The target is a helix-turn-helix DNA binding domain protein from Actinomyces.

Target sequence: MSDTTPQDTSPQNPGASTDPAKSTNPHDDADPGGGRVWSRPRPTPEQLRDKAARYLKLIDEDREIARLLGLGLSPQQAAERTGAEVRTARTIAQDLAAGEEVRPVTPEELGWRRAVGQISTEEMMKRLRTWPYTFGRIRGYDFWERGSWDDVDSLHSDHFLSREEYHELRVIADSMPHPPDDPMPWEKKHQQQ

Starting minibinder sequence: MRAYEVVKRELLRALVAGESAEVVAELYDRFRELVGDDRSLNDARRHARVIVFRYEEHLRAQQ

Here is the predicted structure of the unmutated complex.
């Protein structure tokens, strides 16, 4: 008996959707909080692990620089020890002097740690379920102000979260307060009369 | 100015001008091709996604 786990690579996209804005186009995301699906092809698990590892290396290096500076090393010494550029270590030193936390843990990091096997799905989801999310919004109609929920949205779009995991977190996040967007030009009808 | 910024500006202009869904989708597709998987552009990517979504809601509400 061979043990096979056939991967379902064919997303069935039945025409049950009644919202053409959400599902009519392969680079559209049917999920308003998850954005449009536009990238192809879907990454393999190995590609996801390699991508996560590259991002985590940057985080781990910055944290090591911060640790060395906290032990009294100069930015030049911290850069030498980590292989980083001196400019990077000086920027981190400036952040520390300003009282800023260097590379605080984020929802994206948790997803990446899971992808490389450093934390379990259970540990990742426990922390993501209780995260005190902030939510991005449109400012001045022409730029985006970030929130920490944007990390979860990015994890889903980048395939670091399954649809089921994302949906569970989104139910929680939808119950939390959301700041209003600034209006788009077509939304200013309420100013009339 | 970088190419993705130019296309994003064109997308915003098309939305303000009330262009067709086809024109908006074409600009959005071009924007997404230029942005790709570059994580430094996640905010731009998300902004474009949300404004297109709201425009599509606007068009739907006109029915």
């Amino acid at each position: 008996m061979s043990d096979t786990t056939p991967q379902d690579t064919s997303p069935q996209n039945p025409g049950a959707s009644t919202d053409p804005a959400k599902s009519t186009n392969p680079h559209d995301d049917a999920d308003p909080g998850g954005g449009r699906v536009w990238s192809r092809p879907r990454p393999t698990p190995e590609q996801l692990r390699d991508k996560a590892a590259r991002y985590l290396k940057l985080i781990d290096e910055d944290r090591e620089i911060a640790r060395l500076l906290g032990l009294g090393l100069s930015p030049q010494q911290a850069a030498e020890r980590t292989g980083a550029e001196v400019r990077t270590a000086r920027t981190i030193a400036q952040d520390l002097a300003a009282g800023e936390e260097v590379r605080p843990v984020t929802p994206e990091e948790l997803g990446w740690r899971r992808a490389v096997g450093q934390i379990s799905t259970e540990e990742m989801m426990k922390r993501l379920r209780t995260w005190p999310y902030t939510f991005g919004r449109i400012r001045g109609y022409d730029f985006w102000e970030r929130g920490s929920w944007d990390d979860v949205d990015s994890l889903h779009s980048d395939h670091f979260l399954s649809r089921e995991e994302y949906h569970e977190l989104r139910v929680i996040a939808d119950s939390m307060p959301h700041p209003p967007d600034d209006p788009m030009p077509w939304e200013k009808k309420h100013q009339q009369q | 100015m970088r190419a993705y910024e130019v296309v994003k500006r064109e997308l915003l202009r098309a939305l303000v001008a009330g262009e067709s869904a086809e024109v908006v989708a074409e600009l959005y597709d071009r924007f997404r091709e230029l942005v790709g998987d570059d994580r430094s552009l996640n905010d731009a990517r998300r902004h474009a996604r949300v404004i297109v979504f709201r425009y599509e809601e606007h068009l739907r509400a006109q029915q």

Every structure and every effect on binding described here is predicted by computation, not measured.

## Step 1

Problem: How does Glu33Asp+Arg49Ser, in binder helices 2 and 3, affect the starting design?

Solution: Predicted binding is improved, and this design becomes the parent. Position 33 has no lasting target contact either way. Arg49 gives up a salt bridge to target Asp153, and serine only grazes target Ala30 and Pro32. The binder shifts, bringing its Val16 and Ile51 against target Tyr141. This new packing may outweigh the lost bridge, but neither mutation can be credited alone.

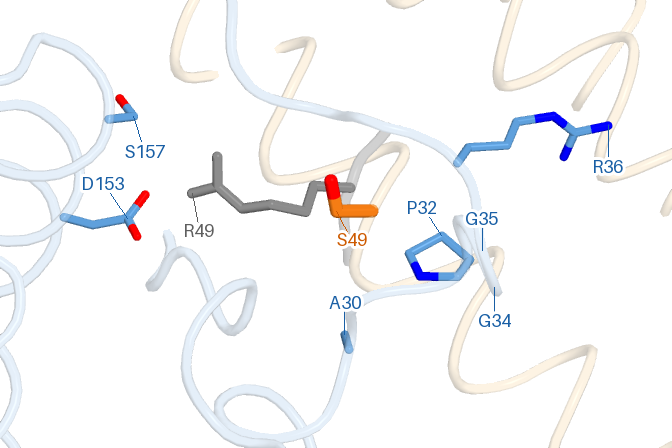
Arg49Ser near target Ala30, Pro32 and Asp153, with the old side chain gray, the new one orange and target residues blue. Only one of the repeated predictions is pictured each time, with dashes for its possible hydrogen bonds; a bond that most other predictions lack is treated as absent in the text.

## Step 2

Problem: What follows from Val52Ala+Glu56Lys, both in binder helix 3?

Solution: The pair is expected to hurt, so the parent stays. Neither original residue holds a steady target contact, yet the variant cannot be placed with confidence. The contacts do not explain this.

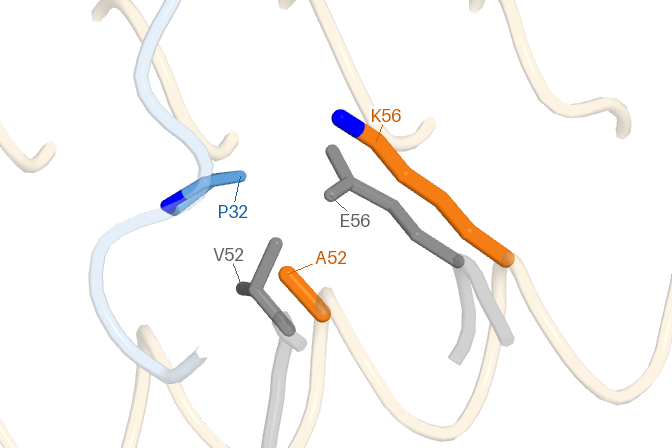
Val52Ala+Glu56Lys, shown with target Pro32.

## Step 3

Problem: Arg32Asn+Arg46Leu replaces arginines in binder helices 2 and 3. What happens?

Solution: The modelled interface deteriorates sharply, and the pair is dropped. In the parent, Arg32 lies against target Trp38, while Arg46 touches target His27 and Trp144 and hydrogen-bonds to the His27 backbone. Leucine's side chain cannot make that bond, which may contribute, but the variant has no reliable pose to inspect.

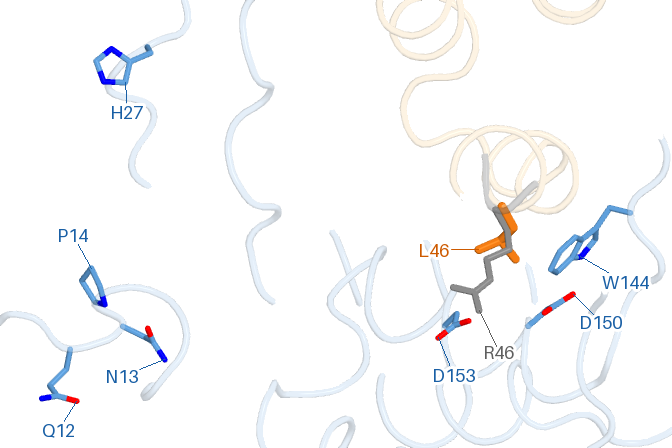
Arg46Leu among target His27, Trp144, Asp150 and Asp153.

## Step 4

Problem: How does the binder respond to Asp29Glu+Ser49Glu, in helices 2 and 3?

Solution: Predicted binding is greatly reduced, and the parent is retained. Binder Asp29 had brushed target Arg36 and Trp38, and Ser49 had brushed target Ala30 and Pro32. The new placement is uncertain. Glutamate at 49 may be repelled by that aspartate-rich target loop, though its effect is not isolated.

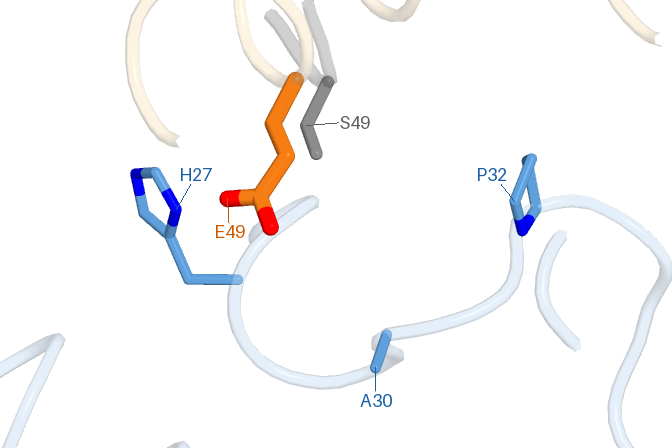
Ser49Glu beside target His27, Ala30 and Pro32.

## Step 5

Problem: What is the effect of Arg39Glu+Phe53Asp, in the binder's loop before helix 3 and in the helix itself?

Solution: This is a poorer predicted binder and is set aside. Arg39 had rested against target Tyr55 and Trp112 and formed a salt bridge with Glu108, while Phe53 had covered target Pro26 and Ala30. The acids plausibly spoil the charge pairing, the nonpolar contact or both, but no dependable pose emerges.

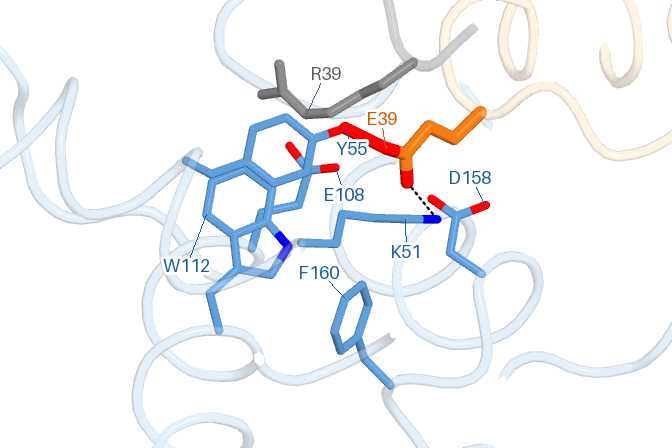
Arg39Glu with target Tyr55, Glu108 and Trp112.

## Step 6

Problem: Does Ala25Arg, in binder helix 2, change anything?

Solution: It is computed to be favorable and is carried forward. Alanine had skimmed target Arg36, whereas arginine finds no steady partner. The pose moves, separating binder Tyr28 from target Pro32 and binder Arg54 from target Met184. Extra positive charge might suit the target's acidic patches, but no new contact accounts for the gain.

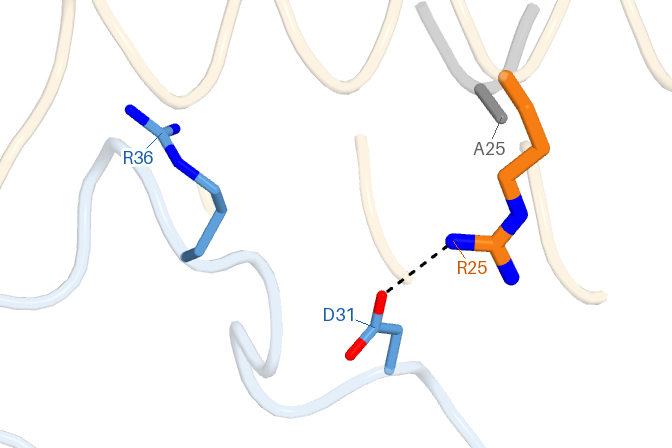
Ala25Arg near target Asp31 and Arg36.

## Step 7

Problem: How does Arg32Leu+Arg54Lys, in binder helices 2 and 3, compare with the parent?

Solution: The modelled interface improves, giving a new parent. Position 32 trades target Trp38 for Gly33 and Arg36, where an uncharged leucine may be a more comfortable neighbor. Lys54 keeps the salt bridge to target Asp181, gives up Glu187 and Trp186, and settles against Ile138 and Met184. Either mutation could be responsible.

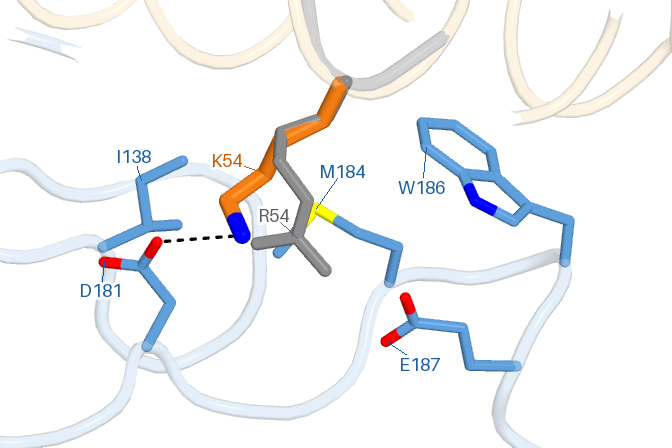
Arg54Lys among target Ile138, Asp181, Met184, Trp186 and Glu187.

## Step 8

Problem: What does Leu12Arg do in binder helix 1?

Solution: It is expected to hurt badly and is not kept. Leu12 had nestled against target Tyr141, with a backbone hydrogen bond as well, but arginine merely grazes target Asp142. Binder Val16 and Ile51 also lose Tyr141. A long, charged side chain seems to disrupt the nonpolar cluster around this ring.

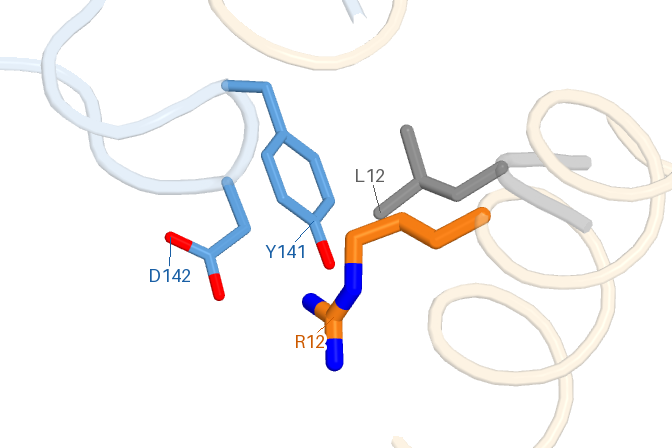
Leu12Arg beside target Tyr141 and Asp142.

## Step 9

Problem: What happens with Leu12Arg+Arg25Ser, in binder helices 1 and 2?

Solution: Predicted binding is again strongly reduced, and the parent stands. Position 25 has no steady contact before or after. In a shifted pose, Arg12 forms a salt bridge with target Asp142, but binder positions 12, 16 and 51 all leave target Tyr141. The bridge apparently cannot repay the lost packing.

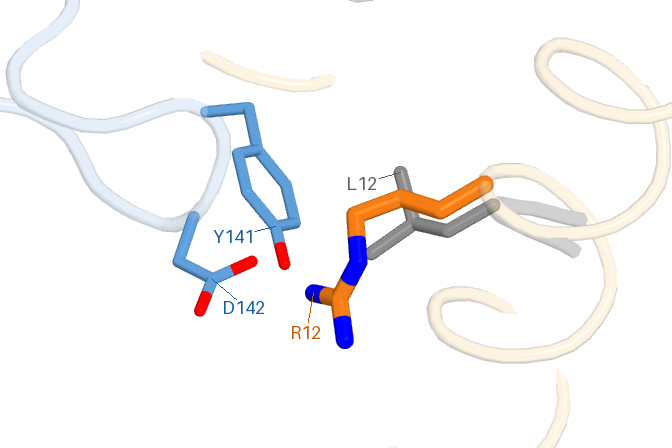
Leu12Arg with target Tyr141 and Asp142.

## Step 10

Problem: How does Leu12Arg+Phe53Glu, in binder helices 1 and 3, fare?

Solution: The result is a much poorer predicted binder, which is discarded. The pose changes, and Arg12 both touches target Tyr141 and pairs with Asp142, yet binder Val16 still loses Tyr141. Glu53 lacks phenylalanine's contact with target Asp29. Since Leu12Arg is costly alone, this says little about position 53.

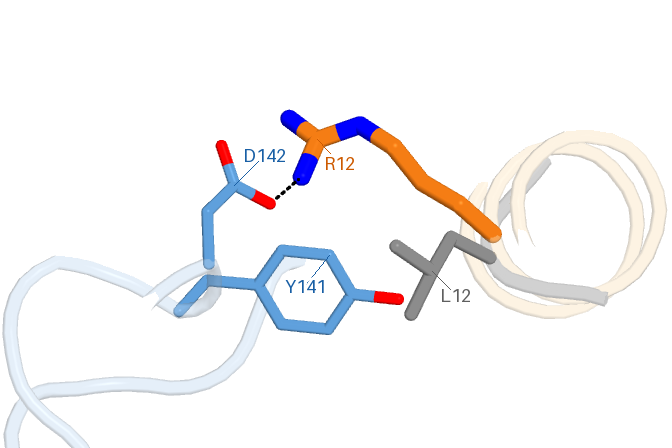
Leu12Arg near target Tyr141 and Asp142, with the old binder overlaid on the new pose.

## Step 11

Problem: What does Arg39Glu+Phe53Asp do in the current parent?

Solution: Predicted binding is essentially unchanged, and the parent remains. The binder repositions so that Glu39 pairs with target Lys51 and hydrogen-bonds to target Tyr55, replacing arginine's bridge to Glu108, though it lies near the like-charged Asp158. Position 53 loses target Asp29. The new partners may offset the losses. Also, unlike in step 5, this parent has no contact between Phe53 and target Pro26 to lose.

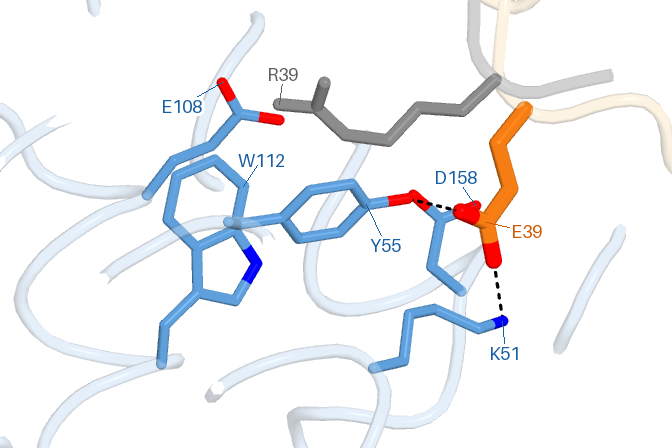
Arg39Glu among target Lys51, Tyr55, Glu108, Trp112 and Asp158.

## Step 12

Problem: What comes of Arg46His+His58Val, both in binder helix 3?

Solution: The pair is computed to be highly unfavorable and is rejected. In this parent, Arg46 lies along target Trp144, forms salt bridges with Asp150 and Asp153, and hydrogen-bonds to Ser154, while His58 leans on target Trp186. A shorter, mostly neutral histidine probably cannot sustain the arginine's network. However, the variant's pose is unresolved, and Val58 may share the blame.

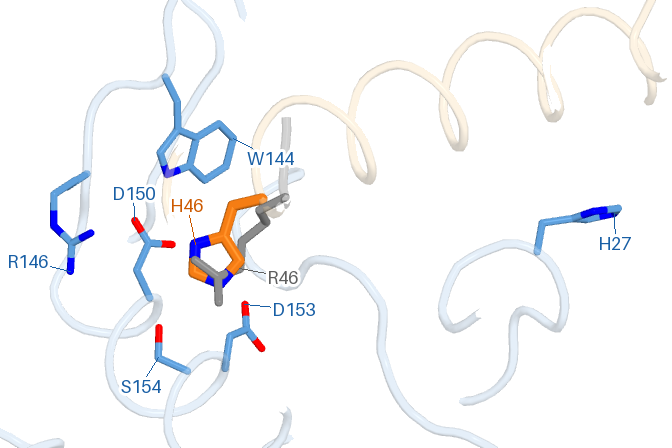
Arg46His with target Trp144, Asp150, Asp153 and Ser154.

## Step 13

Problem: How does Arg25Ser+Ser49Arg, in binder helices 2 and 3, affect the complex?

Solution: Predicted binding is improved, and both mutations enter the parent. Ser25 lightly touches target Arg36, where arginine had no steady contact. Ser49 had only skimmed the target, but Arg49 hydrogen-bonds to the backbone of target Pro26 and Asp28 and forms a salt bridge with target Asp29. A long, positive hydrogen-bond donor suits this acidic loop and is the likelier cause, though it is not isolated. In the starting design, the same arginine had a different partner, target Asp153.

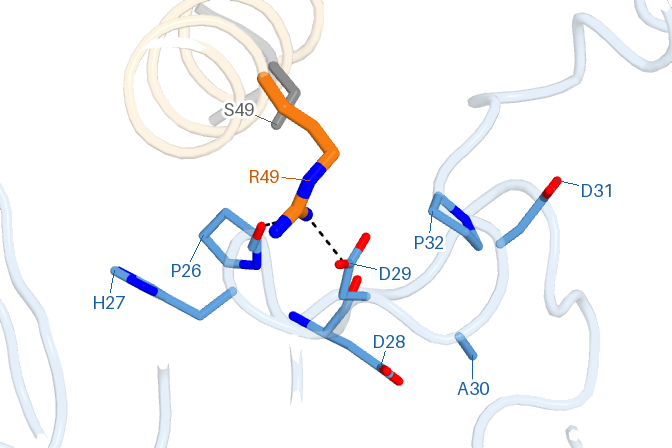
Ser49Arg beside target Pro26, Asp28 and Asp29.

## Step 14

Problem: What is the outcome of Tyr28Arg+Arg49Lys, in binder helices 2 and 3?

Solution: The modelled interface deteriorates markedly, so the parent is kept. Position 28 loses its contact with target Arg36, perhaps through charge repulsion. In the shifted pose, Lys49 pairs with target Asp31 but lacks arginine's backbone hydrogen bonds and bridge to target Asp29. Either loss may matter.

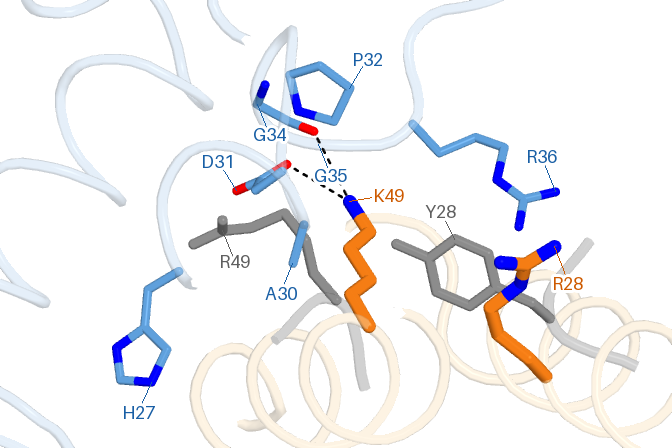
Tyr28Arg+Arg49Lys near target His27, Asp31, Pro32 and Arg36.

## Step 15

Problem: How does the binder take Glu26Asp+Phe53Glu, in helices 2 and 3?

Solution: Predicted binding is heavily reduced, and neither mutation is kept. Binder position 26 has no steady contact in either form. Phe53 had rested on target Pro26, which glutamate does not engage, and binder Arg49 and Val50 lose that proline too. The aromatic ring may help hold the target loop in place.

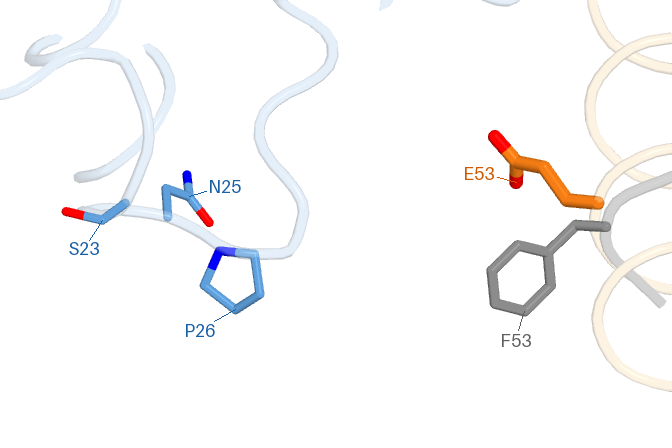
Phe53Glu near target Ser23, Asn25 and Pro26.

## Step 16

Problem: What about Phe53Glu+His58Tyr, both in binder helix 3?

Solution: This is a far poorer predicted binder, and the parent stays. Tyr58 preserves histidine's contact with target Trp186. Binder positions 49, 50 and 53 again lose target Pro26, and Arg49 also loses its salt bridge. The repeated pattern points toward Phe53Glu, the mutation shared with step 15.

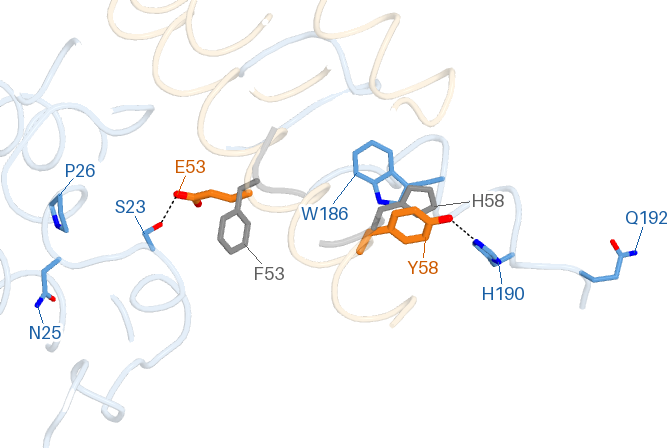
Phe53Glu+His58Tyr with target Pro26 and Trp186.

## Step 17

Problem: What results from Leu12Arg+Leu15Ala, both in binder helix 1?

Solution: The pair is expected to hurt severely and is dropped. Leu12 had sat against target Asp142, and Leu15 had just reached target Trp186. The variant finds no trustworthy placement. This fits the earlier cost of Arg12 and leaves the role of Ala15 unknown.

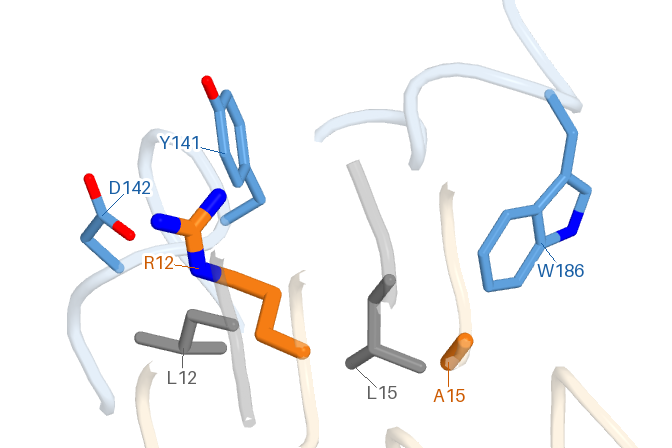
Leu12Arg+Leu15Ala with target Tyr141, Asp142 and Trp186.

## Step 18

Problem: How does Leu15Thr+Lys54Tyr, in binder helices 1 and 3, perform?

Solution: It is computed to be very unfavorable, and the parent is retained. Thr15 adds a hydrogen bond to target Tyr141 and meets Trp186 more fully than leucine did. Tyr54 keeps lysine's contacts with target Pro26 and Met184 and adds Ile138, but only hydrogen-bonds to Asp181, where lysine made a salt bridge. The lost charge may outweigh the added contacts, though the mutations are not separated.

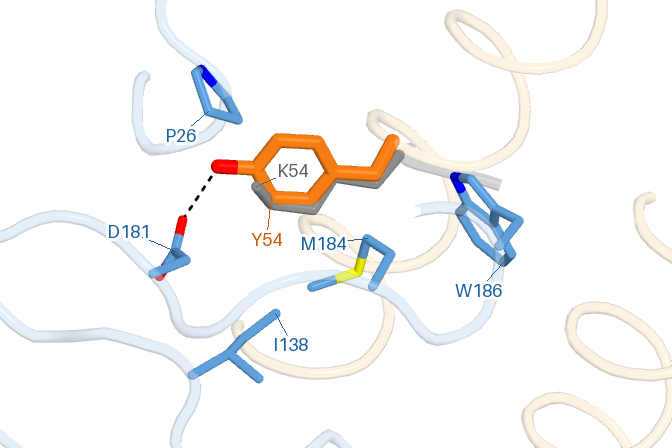
Lys54Tyr among target Pro26, Ile138, Asp181 and Met184.

## What the predictions favor

The best design is the one from step 13. It differs from the start by Ala25Ser+Arg32Leu+Glu33Asp+Arg54Lys and is a far better predicted binder, with a confidently modelled interface.

Final sequence: MRAYEVVKRELLRALVAGESAEVVSELYDRFLDLVGDDRSLNDARRHARVIVFKYEEHLRAQQ

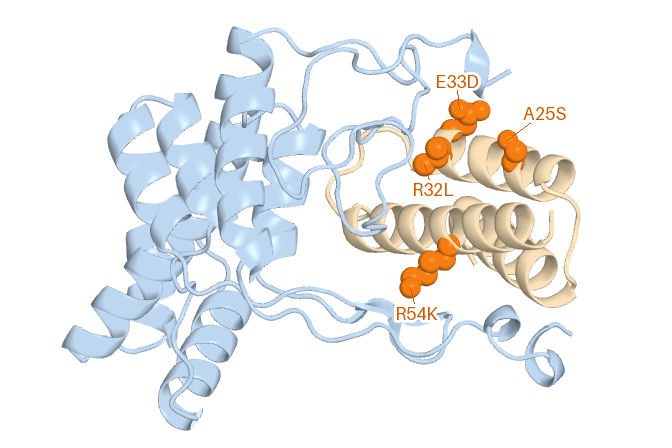
The final complex, with the target pale blue, the binder pale orange and side chains that differ from the start as orange spheres.

Binder helix 3 carries most of the interface. The predictions favor positive side chains facing the target's aspartates: Arg46 for Asp150 and Asp153, Arg49 for Asp29 and the neighboring backbone, and Lys54 for Asp181. Between them, binder His47 and Val50 lie against target Ile138 and Trp144, although neither is tested by mutation.

Nonpolar and aromatic side chains supply the rest. The predictions favor binder Leu12 beside target Tyr141 and Asp142, with Val16 and Ile51 against Tyr141, and binder Phe53 on target Pro26. Binder Tyr55 and His58 meet target Trp186, and binder Tyr28 meets target Arg36. Binder Arg39 pairs with target Glu108, though glutamate there can find another partner.

The clearest thing to avoid is arginine at binder position 12, even when it gains a salt bridge. The predictions also disfavor an acid at 53 when that position meets target Pro26 and, less certainly because only paired mutations test them, an acid at 49 or loss of the positive charge at 46 or 54.